Reading a nanobody interface on a ribonuclease P protein

The most distinctive residue of this site is a proline. It sits in a short loop just after a strand of the target, and in the starting design four binder side chains rest against it. The target is the ribonuclease P protein component from an unclassified member of the Nitrospirota, a protein that in bacteria assists the catalytic RNA that trims precursor tRNAs. The binder is a nanobody. Nobody has made or tested any binder described here; structures and binding effects alike are computer predictions.

Target sequence: MARLSEDRSFFLKKSGDIERVKKTGRRLPTPLFNLMSCRSDMPHARVGVIVGKRLGGAVVRNRAKRLFRELARRVRGRLVPGRDLLIFPRHGALEAAPLVLQEAWLAALRQQALMRSSEEA

Starting nanobody sequence, the first template: DVQLQASGGGSVQAGGSLRLSCVASQNINDGWLLGWYRQVPGSQRERVALIYLTVTAYAGSVEGRFTISRDNAKNSIYLQMNNLKPEDSAVYYCRALFSDSYWGQGTQVTVSS

A model of the two together, with the target as the first chain:
């Protein structure tokens, strides 16, 4: 119950929200994905994973979506509130070693100041 | 457009070492995903080693024996290969990836038992 409720509020699904981030968001390209982010009125961060047909067939796109949704879940509590993020996976993400993909993800979040500085008290 | 020139291959006895080098024609930096791959005739290229930012990753079969590194000032990527085995024989390709993927021409490594 808590997990499903947290996912519902965490993952961006509404096309209006997605289009707003696409049009107004700050872009960060990486070899493994593109990241876009902008401010929102929500009390917490939200993340959308956008997979286009250029990435591949349905199996490939579903695998990419699952991969990045899991990466996003792992940092949910550490994301700066009031931010909407979009992730656009590239083929490189499907070929990368897990440790490399994780570092690319965390580095991108830090570069866009999307990680809270609450690691230390 | 980035051109990559690989070198350092050769023939060596099992247990020996080789150091591969790859020089890029243009600036490559920490934001690029750099790597070494290898291919035996009739098989697909397999990933050997990757370097991105401060992180490296290796294929299980070479972990502990191979070390990838880079020198941004020289636009170069290296692969130090120690304790070589006959199954390491292949053409080794360097790769640089950002928006597009660029590959070196390959350098042959042959390890005899």
């Amino acid at each position: 119950m808590a997990r499903l409720s947290e996912d519902r509020s965490f993952f961006l699904k509404k096309s209006g929200d997605i289009e707003r981030v696409k049009k107004t968001g700050r872009r960060l390209p990486t070899p493994l994905f593109n990241l876009m982010s902008c401010r929102s009125d929500m009390p917490h961060a939200r993340v959308g994973v956008i997979v286009g047909k250029r990435l591949g067939g349905a199996v490939v796109r579903n695998r990419a979506k699952r991969l990045f949704r899991e990466l996003a879940r792992r940092v949910r509590g550490r994301l700066v509130p009031g931010r909407d993020l979009l992730i656009f996976p590239r083929h490189g993400a499907l070929e990368a070693a897990p440790l490399v993909l994780q570092e690319a993800w965390l580095a991108a979040l830090r570069q866009q100041a999307l990680m809270r500085s609450s690691e230390e008290a | 457009d980035v051109q990559l020139q690989a070198s350092g291959g050769g023939s060596v006895q099992a247990g020996g070492s080789l150091r591969l080098s790859c020089v890029a024609s243009q600036n490559i930096n920490d934001g690029w995903l750099l790597g070494w791959y290898r291919q035996v005739p009739g098989s697909q290229r397999e990933r050997v080693a990757l370097i991105y930012l401060t992180v490296t990753a290796y294929a299980g079969s070479v972990e502990g024996r191979f070390t990838i590194s880079r020198d941004n000032a020289k636009n170069s990527i290296y692969l130090q290969m120690n304790n070589l085995k006959p199954e390491d024989s292949a053409v080794y390709y360097c790769r640089a990836l950002f928006s597009d993927s660029y590959w070196g021409q390959g350098t042959q490594v042959t390890v005899s038992s």

Residues are numbered sequentially along each chain, not by an antibody scheme. The proline is target Pro31. Binder Leu33 (CDR1), Tyr52 (CDR2), and Leu97 and Phe98 (CDR3) lean on it, and Phe98 also covers target Pro29 and Thr30. On the neighboring helix, Leu50, Tyr52 and Val55 of CDR2 meet target Val100, Tyr52 reaches Ala104, Val55 also touches Leu99 and Glu103, and Leu53 lies on Glu103. Two binder arginines work on target Glu95: framework Arg47 hydrogen-bonds to its backbone and lies against Ala97, while Arg95 of CDR3 forms a salt bridge with it. Each candidate below is compared with the current template, the best design so far.

1. The first candidate combines Leu50→Phe, Thr56→Ala and Phe98→Ser. In the template, Leu50 sits on target Val100, Thr56 makes only slight contact with Leu99, and Phe98 covers Pro29, Thr30 and Pro31. If I had to sum up this trio in a word, it'd be worse, by a wide predicted margin. The model can no longer place the binder reliably, so there are no new contacts to read. One likely factor is that serine is too small and polar to replace phenylalanine's greasy surface, but the three changes are not separated. The template stays.

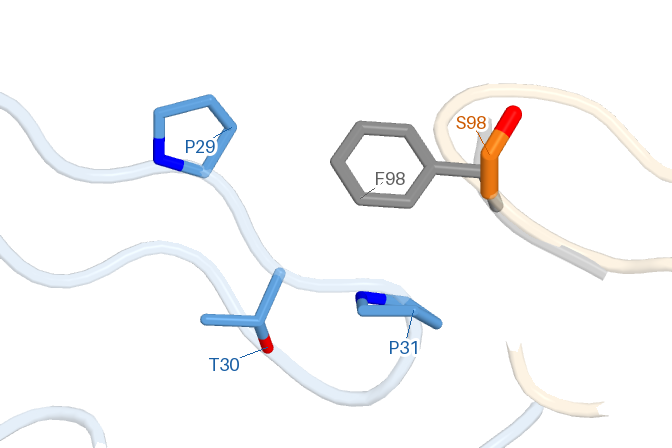
Close-up of Phe98→Ser near target Pro29, Thr30 and Pro31, with the old side chain gray, the new one orange and the target's residues blue. Throughout, dashed lines are the polar contacts of just the one model drawn; only those that persist from model to model count as bonds in the text.

2. Next come Leu33→Thr, Val55→Trp and Ser99→Trp. Leu33 rests on target Pro31, Val55 nestles among Leu99, Val100 and Glu103, and Ser99 just grazes Arg90. Per the model, this set probably impairs recognition of the target severely. The predicted placement is lost, and the new contacts with it. Tryptophan is far bulkier than valine or serine, so crowding is a reasonable suspicion, though threonine also gives up nonpolar surface at position 33. The template is unchanged.

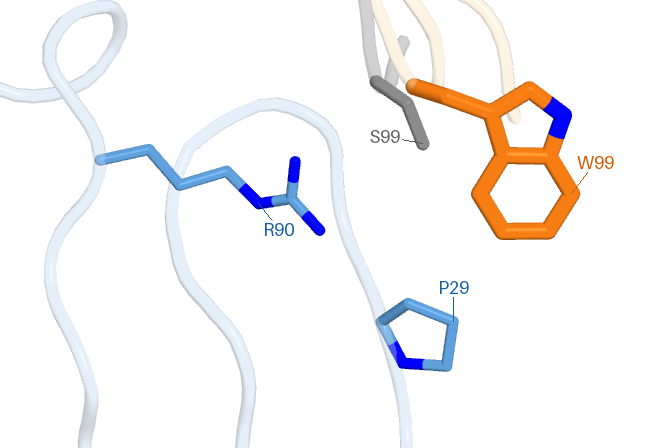
Close-up of Ser99→Trp near target Pro29 and Arg90, with the variant laid onto the earlier design's pose.

3. This candidate carries Leu50→Phe, Phe98→Gly and Ser99→Tyr. The old residues are familiar: Leu50 on target Val100, Phe98 across the Pro29 to Pro31 stretch, Ser99 at the edge of Arg90. Per the run, the combination appears to compromise binding badly. Again no dependable arrangement emerges. Glycine has no side chain with which to cover the prolines, which may matter here, but nothing isolates it from its two companions. The template holds.

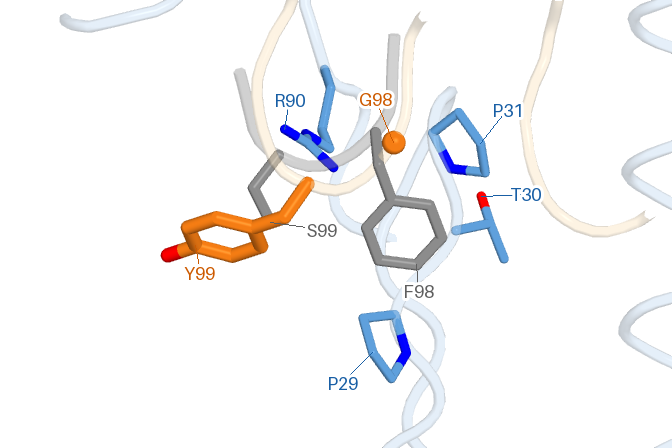
Close-up of Phe98→Gly and Ser99→Tyr near target Pro29, Thr30, Pro31 and Arg90.

4. Here the changes are Gly31→Ser, Leu33→Asn and Val55→Pro. Gly31 brushes target Pro31, Leu33 sits squarely on it, and Val55 contacts Leu99, Val100 and Glu103. If I had to sum up the set in a word, it'd be worse, and the predicted drop is large. The model finds no trustworthy pose. Asparagine offers a polar group where leucine offered a nonpolar one, and proline restricts the backbone of CDR2; either could contribute. The template remains as it was.

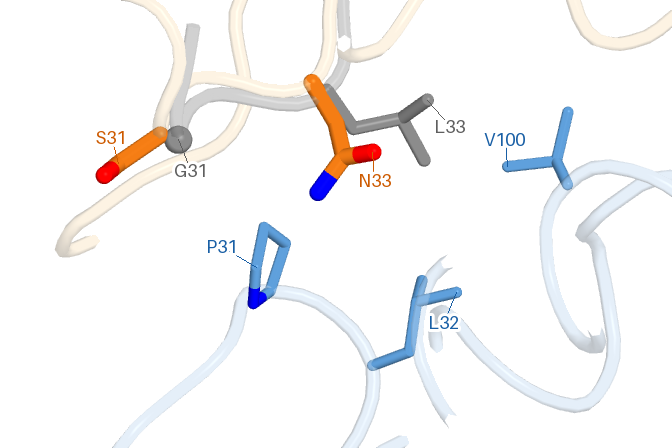
Close-up of Leu33→Asn and Gly31→Ser near target Pro31, Leu32 and Val100, with the variant laid onto the earlier design's pose.

5. Only two changes this time, both in CDR2: Leu50→Val and Tyr52→Gln. Leu50 touches target Val100; Tyr52 spans Pro31, Val100 and Ala104, linking the loop to the helix. Per the model, the pair probably impairs recognition of the target, and heavily. The position of the binder becomes uncertain. Leu50→Val is a mild trim, whereas glutamine replaces an aromatic ring with a polar chain, so position 52 is the likelier culprit, without proof. The template stands.

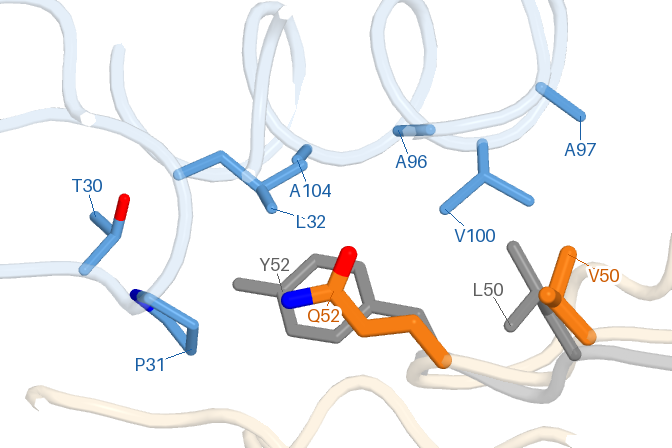
Close-up of Tyr52→Gln and Leu50→Val near target Thr30, Pro31, Leu32, Ala96, Ala97, Val100 and Ala104.

6. The next pair is Leu53→Arg in CDR2 and Ser99→Glu in CDR3. Leu53 lies against target Glu103, an acidic residue; Ser99 barely meets Arg90, a basic one. Per the run, the pair appears to boost binding. Arg53 now contacts Glu103 and Ala107 and forms a salt bridge with Glu103, Glu99 forms another with Arg90, and Leu33 picks up Val100. Each change sets a charge opposite its partner, a plausible reason for the gain, though the two are not tested apart. This candidate becomes the template.

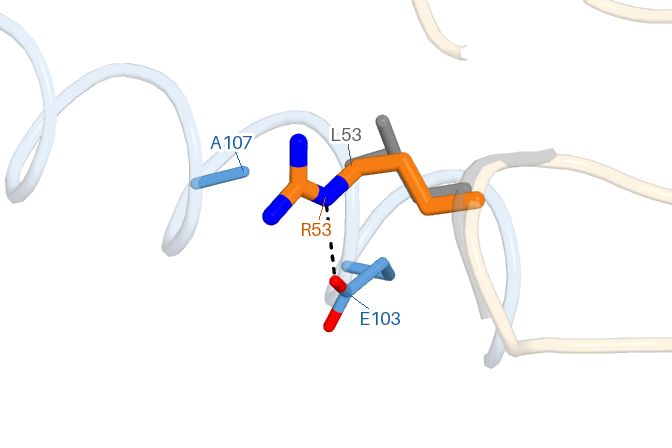
Close-up of Leu53→Arg near target Glu103 and Ala107.

7. On the new template, Gly31→Arg is joined by Ala57→Ser. Gly31 has only marginal contact with target Pro31, and Ala57 is equally marginal near Ala97 and Val100. If I had to sum up this pair in a word, it'd be neutral, as far as the prediction can tell. Arg31 gains a hydrogen bond to the backbone of target Pro29, while Ser57 keeps the same faint contacts. Perhaps holding a long, flexible arginine in place costs about what the bond returns. The template is not replaced.

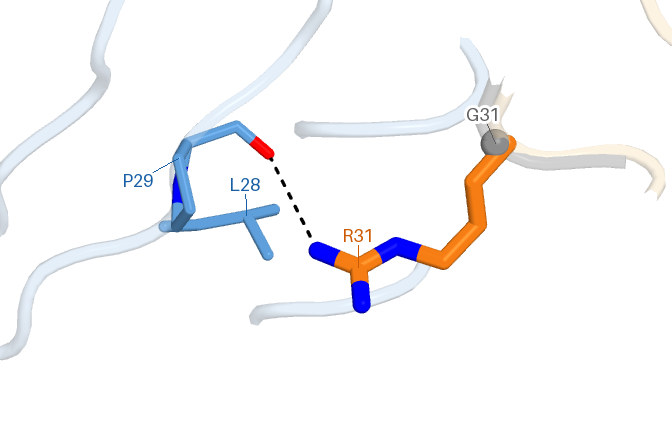
Close-up of Gly31→Arg near target Leu28 and Pro29.

8. Now Leu33→Gln, Tyr52→His and Glu99→Thr go in together. Leu33 covers target Pro31 and Val100, Tyr52 touches Pro31, Val100, Glu103 and Ala104, and Glu99 holds its salt bridge with Arg90. Per the model, the trio probably impairs recognition of the target by a large margin. No reliable interface is left to describe. Threonine cannot pair its charge with Arg90, and glutamine and histidine are both more polar than what they replace; the blame cannot be divided. The template stays.

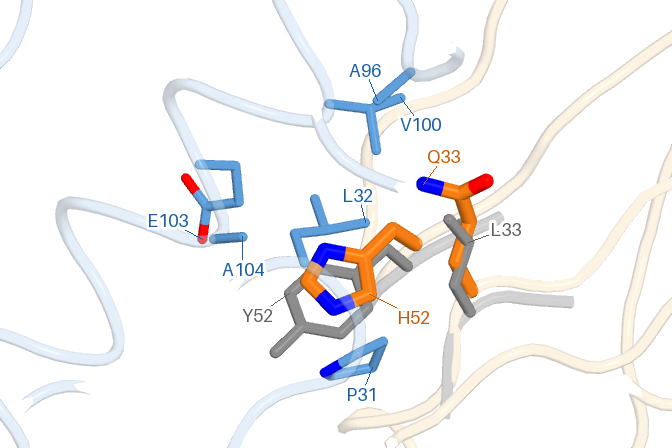
Close-up of Tyr52→His and Leu33→Gln near target Pro31, Leu32, Ala96, Val100, Glu103 and Ala104.

9. This candidate has Gly31→Asn and Leu33→Tyr in CDR1 with Leu50→Asp in CDR2. Gly31 skims target Pro31, Leu33 rests on Pro31 and Val100, and Leu50 sits on Val100. Per the run, the three together appear to boost binding. Tyr33 now reaches Pro31, Leu32, Ala96 and Val100. Asp50 keeps Val100 and hydrogen-bonds to the backbone of Ala97. Arg47 adds Ala96, and the backbones of Phe98 and Glu99 both hydrogen-bond to Arg90. In exchange, Tyr52 gives up Val100 and Phe98 its packing against Pro29 and Pro31. The larger aromatic surface of Tyr33 is a likely contributor, but credit belongs to the set. This candidate is the new template.

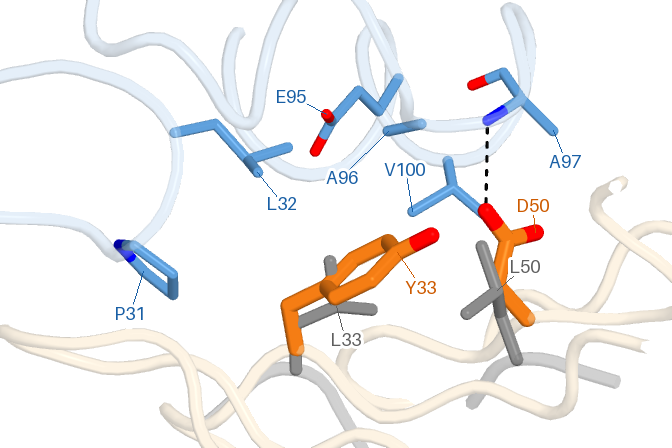
Close-up of Leu33→Tyr and Leu50→Asp near target Pro31, Leu32, Glu95, Ala96, Ala97 and Val100.

10. Tyr52→Gln returns, now beside Arg95→Tyr. In this template Tyr52 touches target Pro31, Glu103 and Ala104, and the binder's Arg95 forms its salt bridge with the target's Glu95. If I had to sum up the pair in a word, it'd be worse, with a large predicted loss. The model cannot settle the binder on the site. Tyrosine has no positive charge to offer Glu95, and glutamine again lacks the ring; both may hurt. The template is kept.

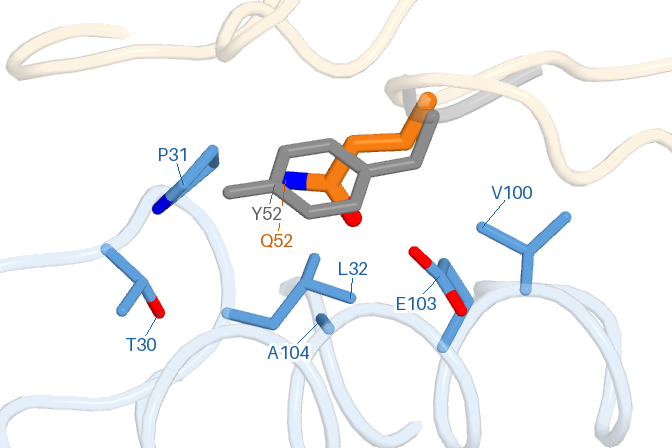
Close-up of Tyr52→Gln near target Thr30, Pro31, Leu32, Val100, Glu103 and Ala104, with the variant laid onto the earlier design's pose.

11. Two quieter positions follow: Ile51→Val in CDR2 and Asp100→Ser in CDR3. Ile51 has slight contact with target Val100, and Asp100 has slight contact with Arg90. Per the model, the pair probably leaves recognition of the target intact. Both replacements keep the same faint contacts. Valine is nearly isoleucine in character, and Asp100 had no salt bridge to lose, which fits the flat result. The template does not change.

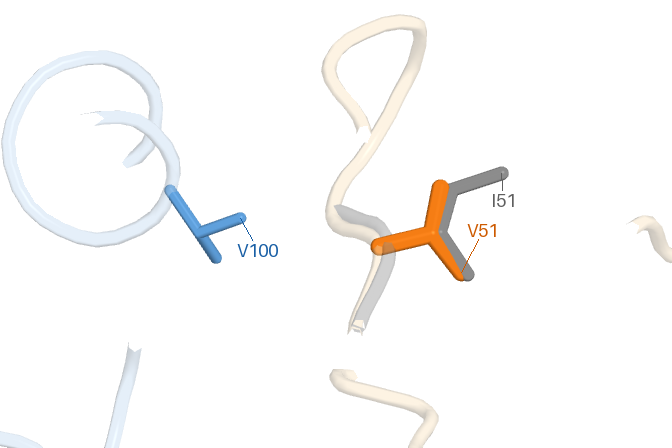
Close-up of Ile51→Val near target Val100.

12. Here we have Trp32→Tyr, Tyr52→Asp and Arg53→Leu. Trp32 only skirts target Pro31; Tyr52 covers Pro31, Glu103 and Ala104; Arg53 has its salt bridge with Glu103 and its contact with Ala107, though the like charge of Arg110 is close by. Per the run, the set appears to compromise binding severely. The predicted pose dissolves. An aspartate near acidic Glu103 invites repulsion, and leucine cannot form the salt bridge, but the changes remain entangled. The template survives.

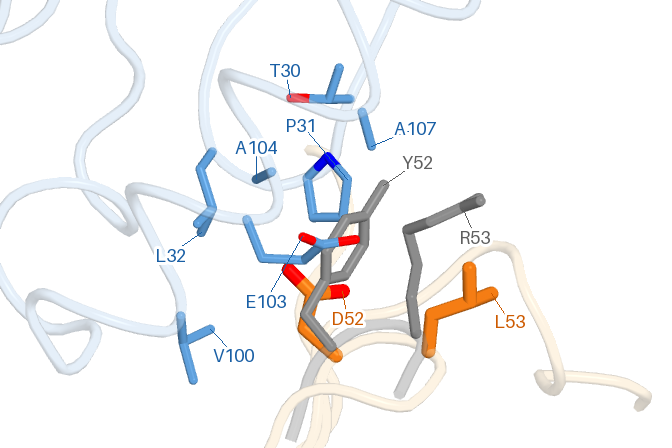
Close-up of Tyr52→Asp and Arg53→Leu near target Thr30, Pro31, Leu32, Val100, Glu103, Ala104 and Ala107, with the variant laid onto the earlier design's pose.

13. Trp32→Met is paired with Asp50→Ser. Trp32 makes its slight contact with target Pro31, while Asp50 hydrogen-bonds to the backbone of Ala97 and touches Val100. If I had to sum up the pair in a word, it'd be worse, again by a wide predicted margin. This time there is an interface to inspect. Met32 matches the old faint contact, but Ser50 only grazes Val100 and loses the hydrogen bond. Arg47 loses its bond to the Glu95 backbone and its contact with Ala96, while Tyr52 regains Val100. Serine is shorter and uncharged, so position 50 looks the weaker link, though Met32 is not cleared. The template stays.

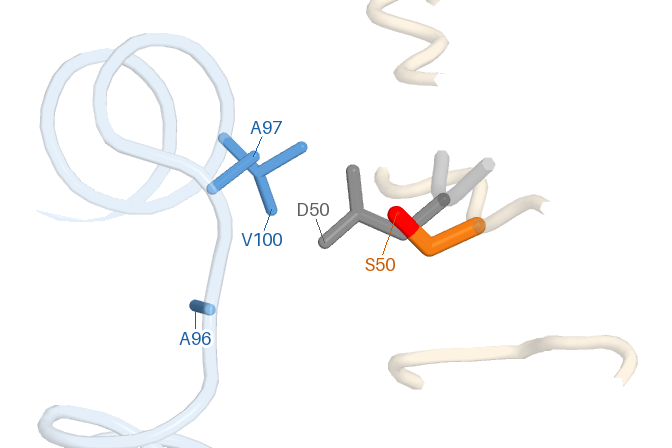
Close-up of Asp50→Ser near target Ala96, Ala97 and Val100.

14. The changes are Tyr33→Arg, Asp50→Trp and Phe98→Leu. Tyr33 covers target Pro31, Leu32, Ala96 and Val100; Asp50 has Ala97 and Val100; Phe98 now contributes a backbone hydrogen bond to Arg90. Per the model, the trio probably impairs recognition of the target strongly. No stable placement is predicted. Tryptophan brings bulk and removes aspartate's charge, a fair suspect, but all three positions changed at once. The template remains.

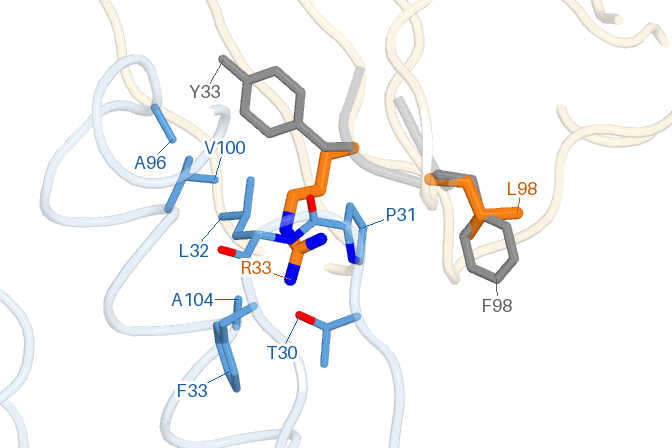
Close-up of Tyr33→Arg and Phe98→Leu near target Thr30, Pro31, Leu32, Phe33, Ala96, Val100 and Ala104, with the variant laid onto the earlier design's pose.

15. Asn31→Gly, Asp50→His and Ile51→Leu come next. Asn31 and Ile51 have only light contact, with target Pro31 and Val100 respectively; Asp50 has its backbone bond to Ala97 and its contact with Val100. Per the run, the set appears to compromise binding by a large margin. His50 lies against Ala96 and Ala97 but misses both Val100 and the hydrogen bond. Leu51 has no lasting contact, Arg47 lets go of Ala96 and Ala97, and Phe98 regains Pro31. Histidine is larger and lacks aspartate's negative charge, which may upset this corner. The template is retained.

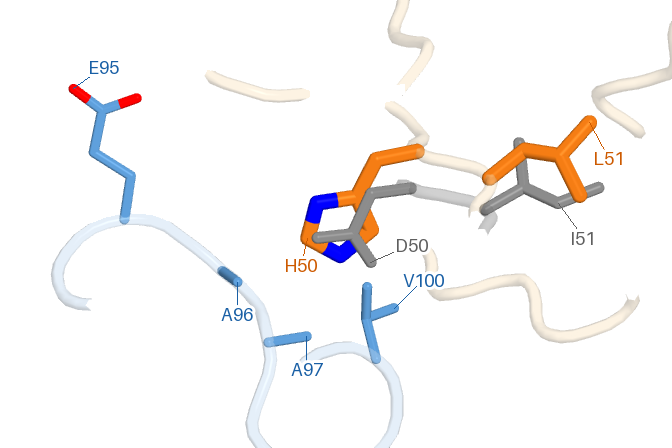
Close-up of Asp50→His and Ile51→Leu near target Glu95, Ala96, Ala97 and Val100.

16. This candidate takes Asn31→Ile, Tyr33→Met and Asp50→Trp. The old contacts are those just described: Asn31 lightly on target Pro31, Tyr33 across Pro31, Leu32, Ala96 and Val100, Asp50 at Ala97 and Val100. If I had to sum up the trio in a word, it'd be worse, and far worse by prediction. Ile31 changes little and Met33 loses only Ala96, but Trp50 touches Ala96 alone. Arg47 drops Ala96 and Ala97, and Phe98 trades its backbone bond to Arg90 for contact with Pro29. Glu99 even gains Pro29 and a salt bridge with Arg27. The bulk of tryptophan may displace its neighbors. The template stays.

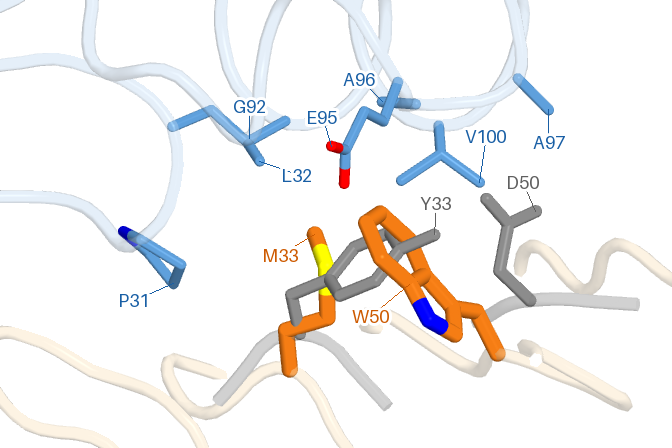
Close-up of Tyr33→Met and Asp50→Trp near target Pro31, Leu32, Gly92, Glu95, Ala96, Ala97 and Val100.

17. Three CDR2 changes follow: Asp50→Leu, Arg53→Leu and Val55→Thr. Asp50 serves target Ala97 and Val100, Arg53 serves Glu103 and Ala107, and Val55 sits among Leu99, Val100 and Glu103. Per the model, the set probably impairs recognition of the target drastically. The binder's placement is lost. Two charged partners disappear at once, a likely handicap, while threonine adds polarity in a mostly nonpolar spot. The template is unchanged.

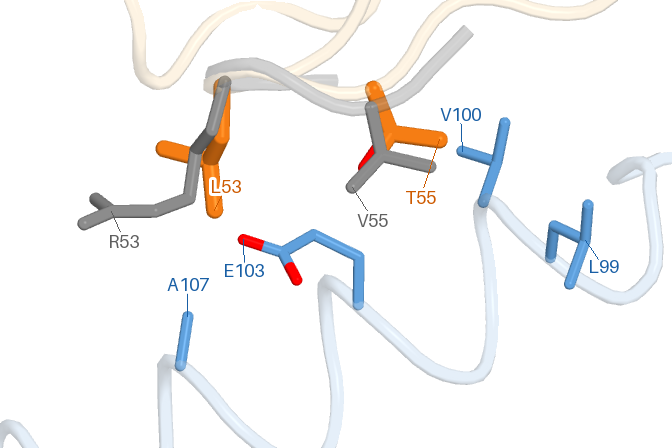
Close-up of Val55→Thr and Arg53→Leu near target Leu99, Val100, Glu103 and Ala107.

18. Now Tyr52→Glu and Arg53→Asn. Tyr52 touches target Pro31, Glu103 and Ala104; beside it, Arg53 pairs with Glu103 and contacts Ala107. Per the run, the pair appears to compromise binding heavily. No convincing pose is recovered. The pair puts a negative charge near acidic Glu103 while removing the positive one that answered it, so electrostatics offer a plausible explanation. The template holds.

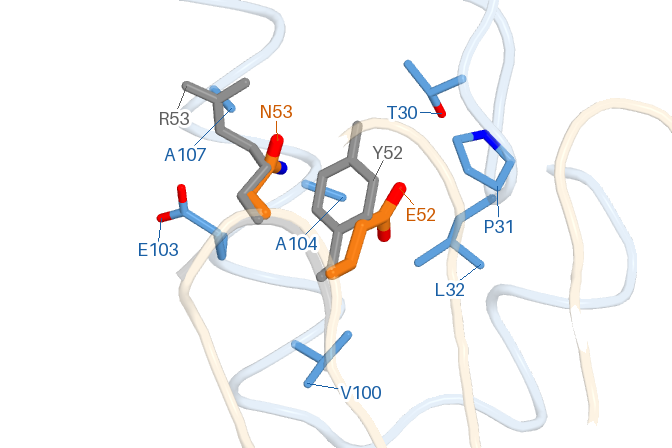
Close-up of Tyr52→Glu and Arg53→Asn near target Thr30, Pro31, Leu32, Val100, Glu103, Ala104 and Ala107, with the variant laid onto the earlier design's pose.

19. Tyr33→Arg returns with Leu97→Asn. Tyr33 covers target Pro31, Leu32, Ala96 and Val100, and Leu97 rests on Pro31. If I had to sum up the pair in a word, it'd be worse, a plain predicted loss. Arg33 keeps all but Val100 and gains a salt bridge with Glu95. Tyr52 regains Val100, and Glu99 gains Arg27 and Pro29. Yet Asn97 barely meets Pro31, Asp50 loses both its contacts, and Arg47 loses Ala96. Glu95 already had a partner in the binder's Arg95, so a second may add little. The template stays.

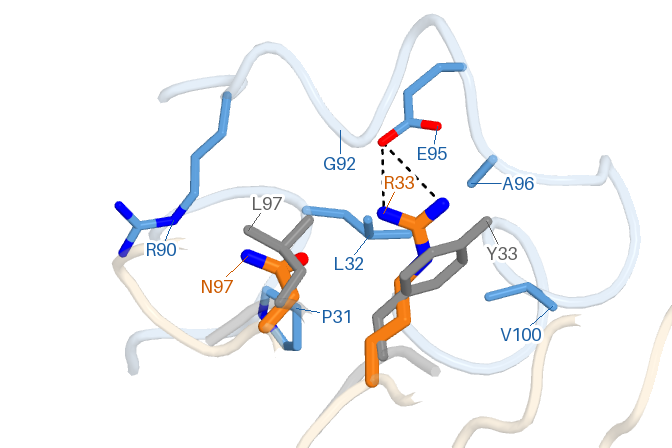
Close-up of Tyr33→Arg and Leu97→Asn near target Pro31, Leu32, Arg90, Gly92, Glu95, Ala96 and Val100.

The best design overall is therefore candidate 9, which carries Asn31, Tyr33, Asp50, Arg53 and Glu99 and is predicted to bind better than the start.

Final nanobody sequence: DVQLQASGGGSVQAGGSLRLSCVASQNINDNWYLGWYRQVPGSQRERVADIYRTVTAYAGSVEGRFTISRDNAKNSIYLQMNNLKPEDSAVYYCRALFEDSYWGQGTQVTVSS

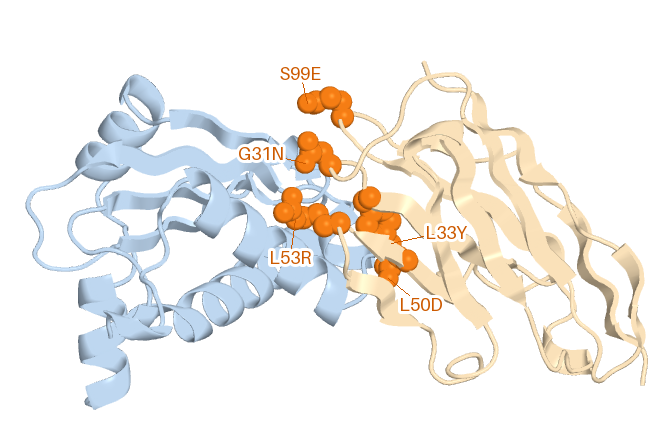
The whole final complex, target pale blue and binder pale orange, with the side chains that differ from the start as orange spheres.

What does this target want from a binder? The predictions favor a broad nonpolar or aromatic surface over target Pro31 and Val100, framed by well-matched charges. At binder position 33, tyrosine serves best and leucine is workable; every set with a polar or charged residue there fares worse. Position 52 favors tyrosine: glutamine, histidine, aspartate and glutamate all appear only in losing sets. Position 55 favors a compact nonpolar side chain such as valine, and position 97 seems to favor leucine.

Charge matters at the edges. Arginine at 53 suits target Glu103, glutamate at 99 suits Arg90, and arginine at 95 suits Glu95, with Arg47 supporting the same corner. Aspartate at 50 fits beside Ala97 once Tyr33 is present, and each replacement tried in that setting, whether small, bulky or greasy, belongs to a set that loses. Phenylalanine at 98 is worth keeping, although its role shifts from side-chain packing to a backbone bond.

Positions 31, 51, 57 and 100 look more forgiving, each tolerating at least one substitution. Position 32 is unresolved. Avoid acidic residues facing Glu103, and do not count a new salt bridge as a gain if established contacts are lost for it. Since nearly all these changes came in groups, treat each lesson as a predicted tendency, not a proven rule.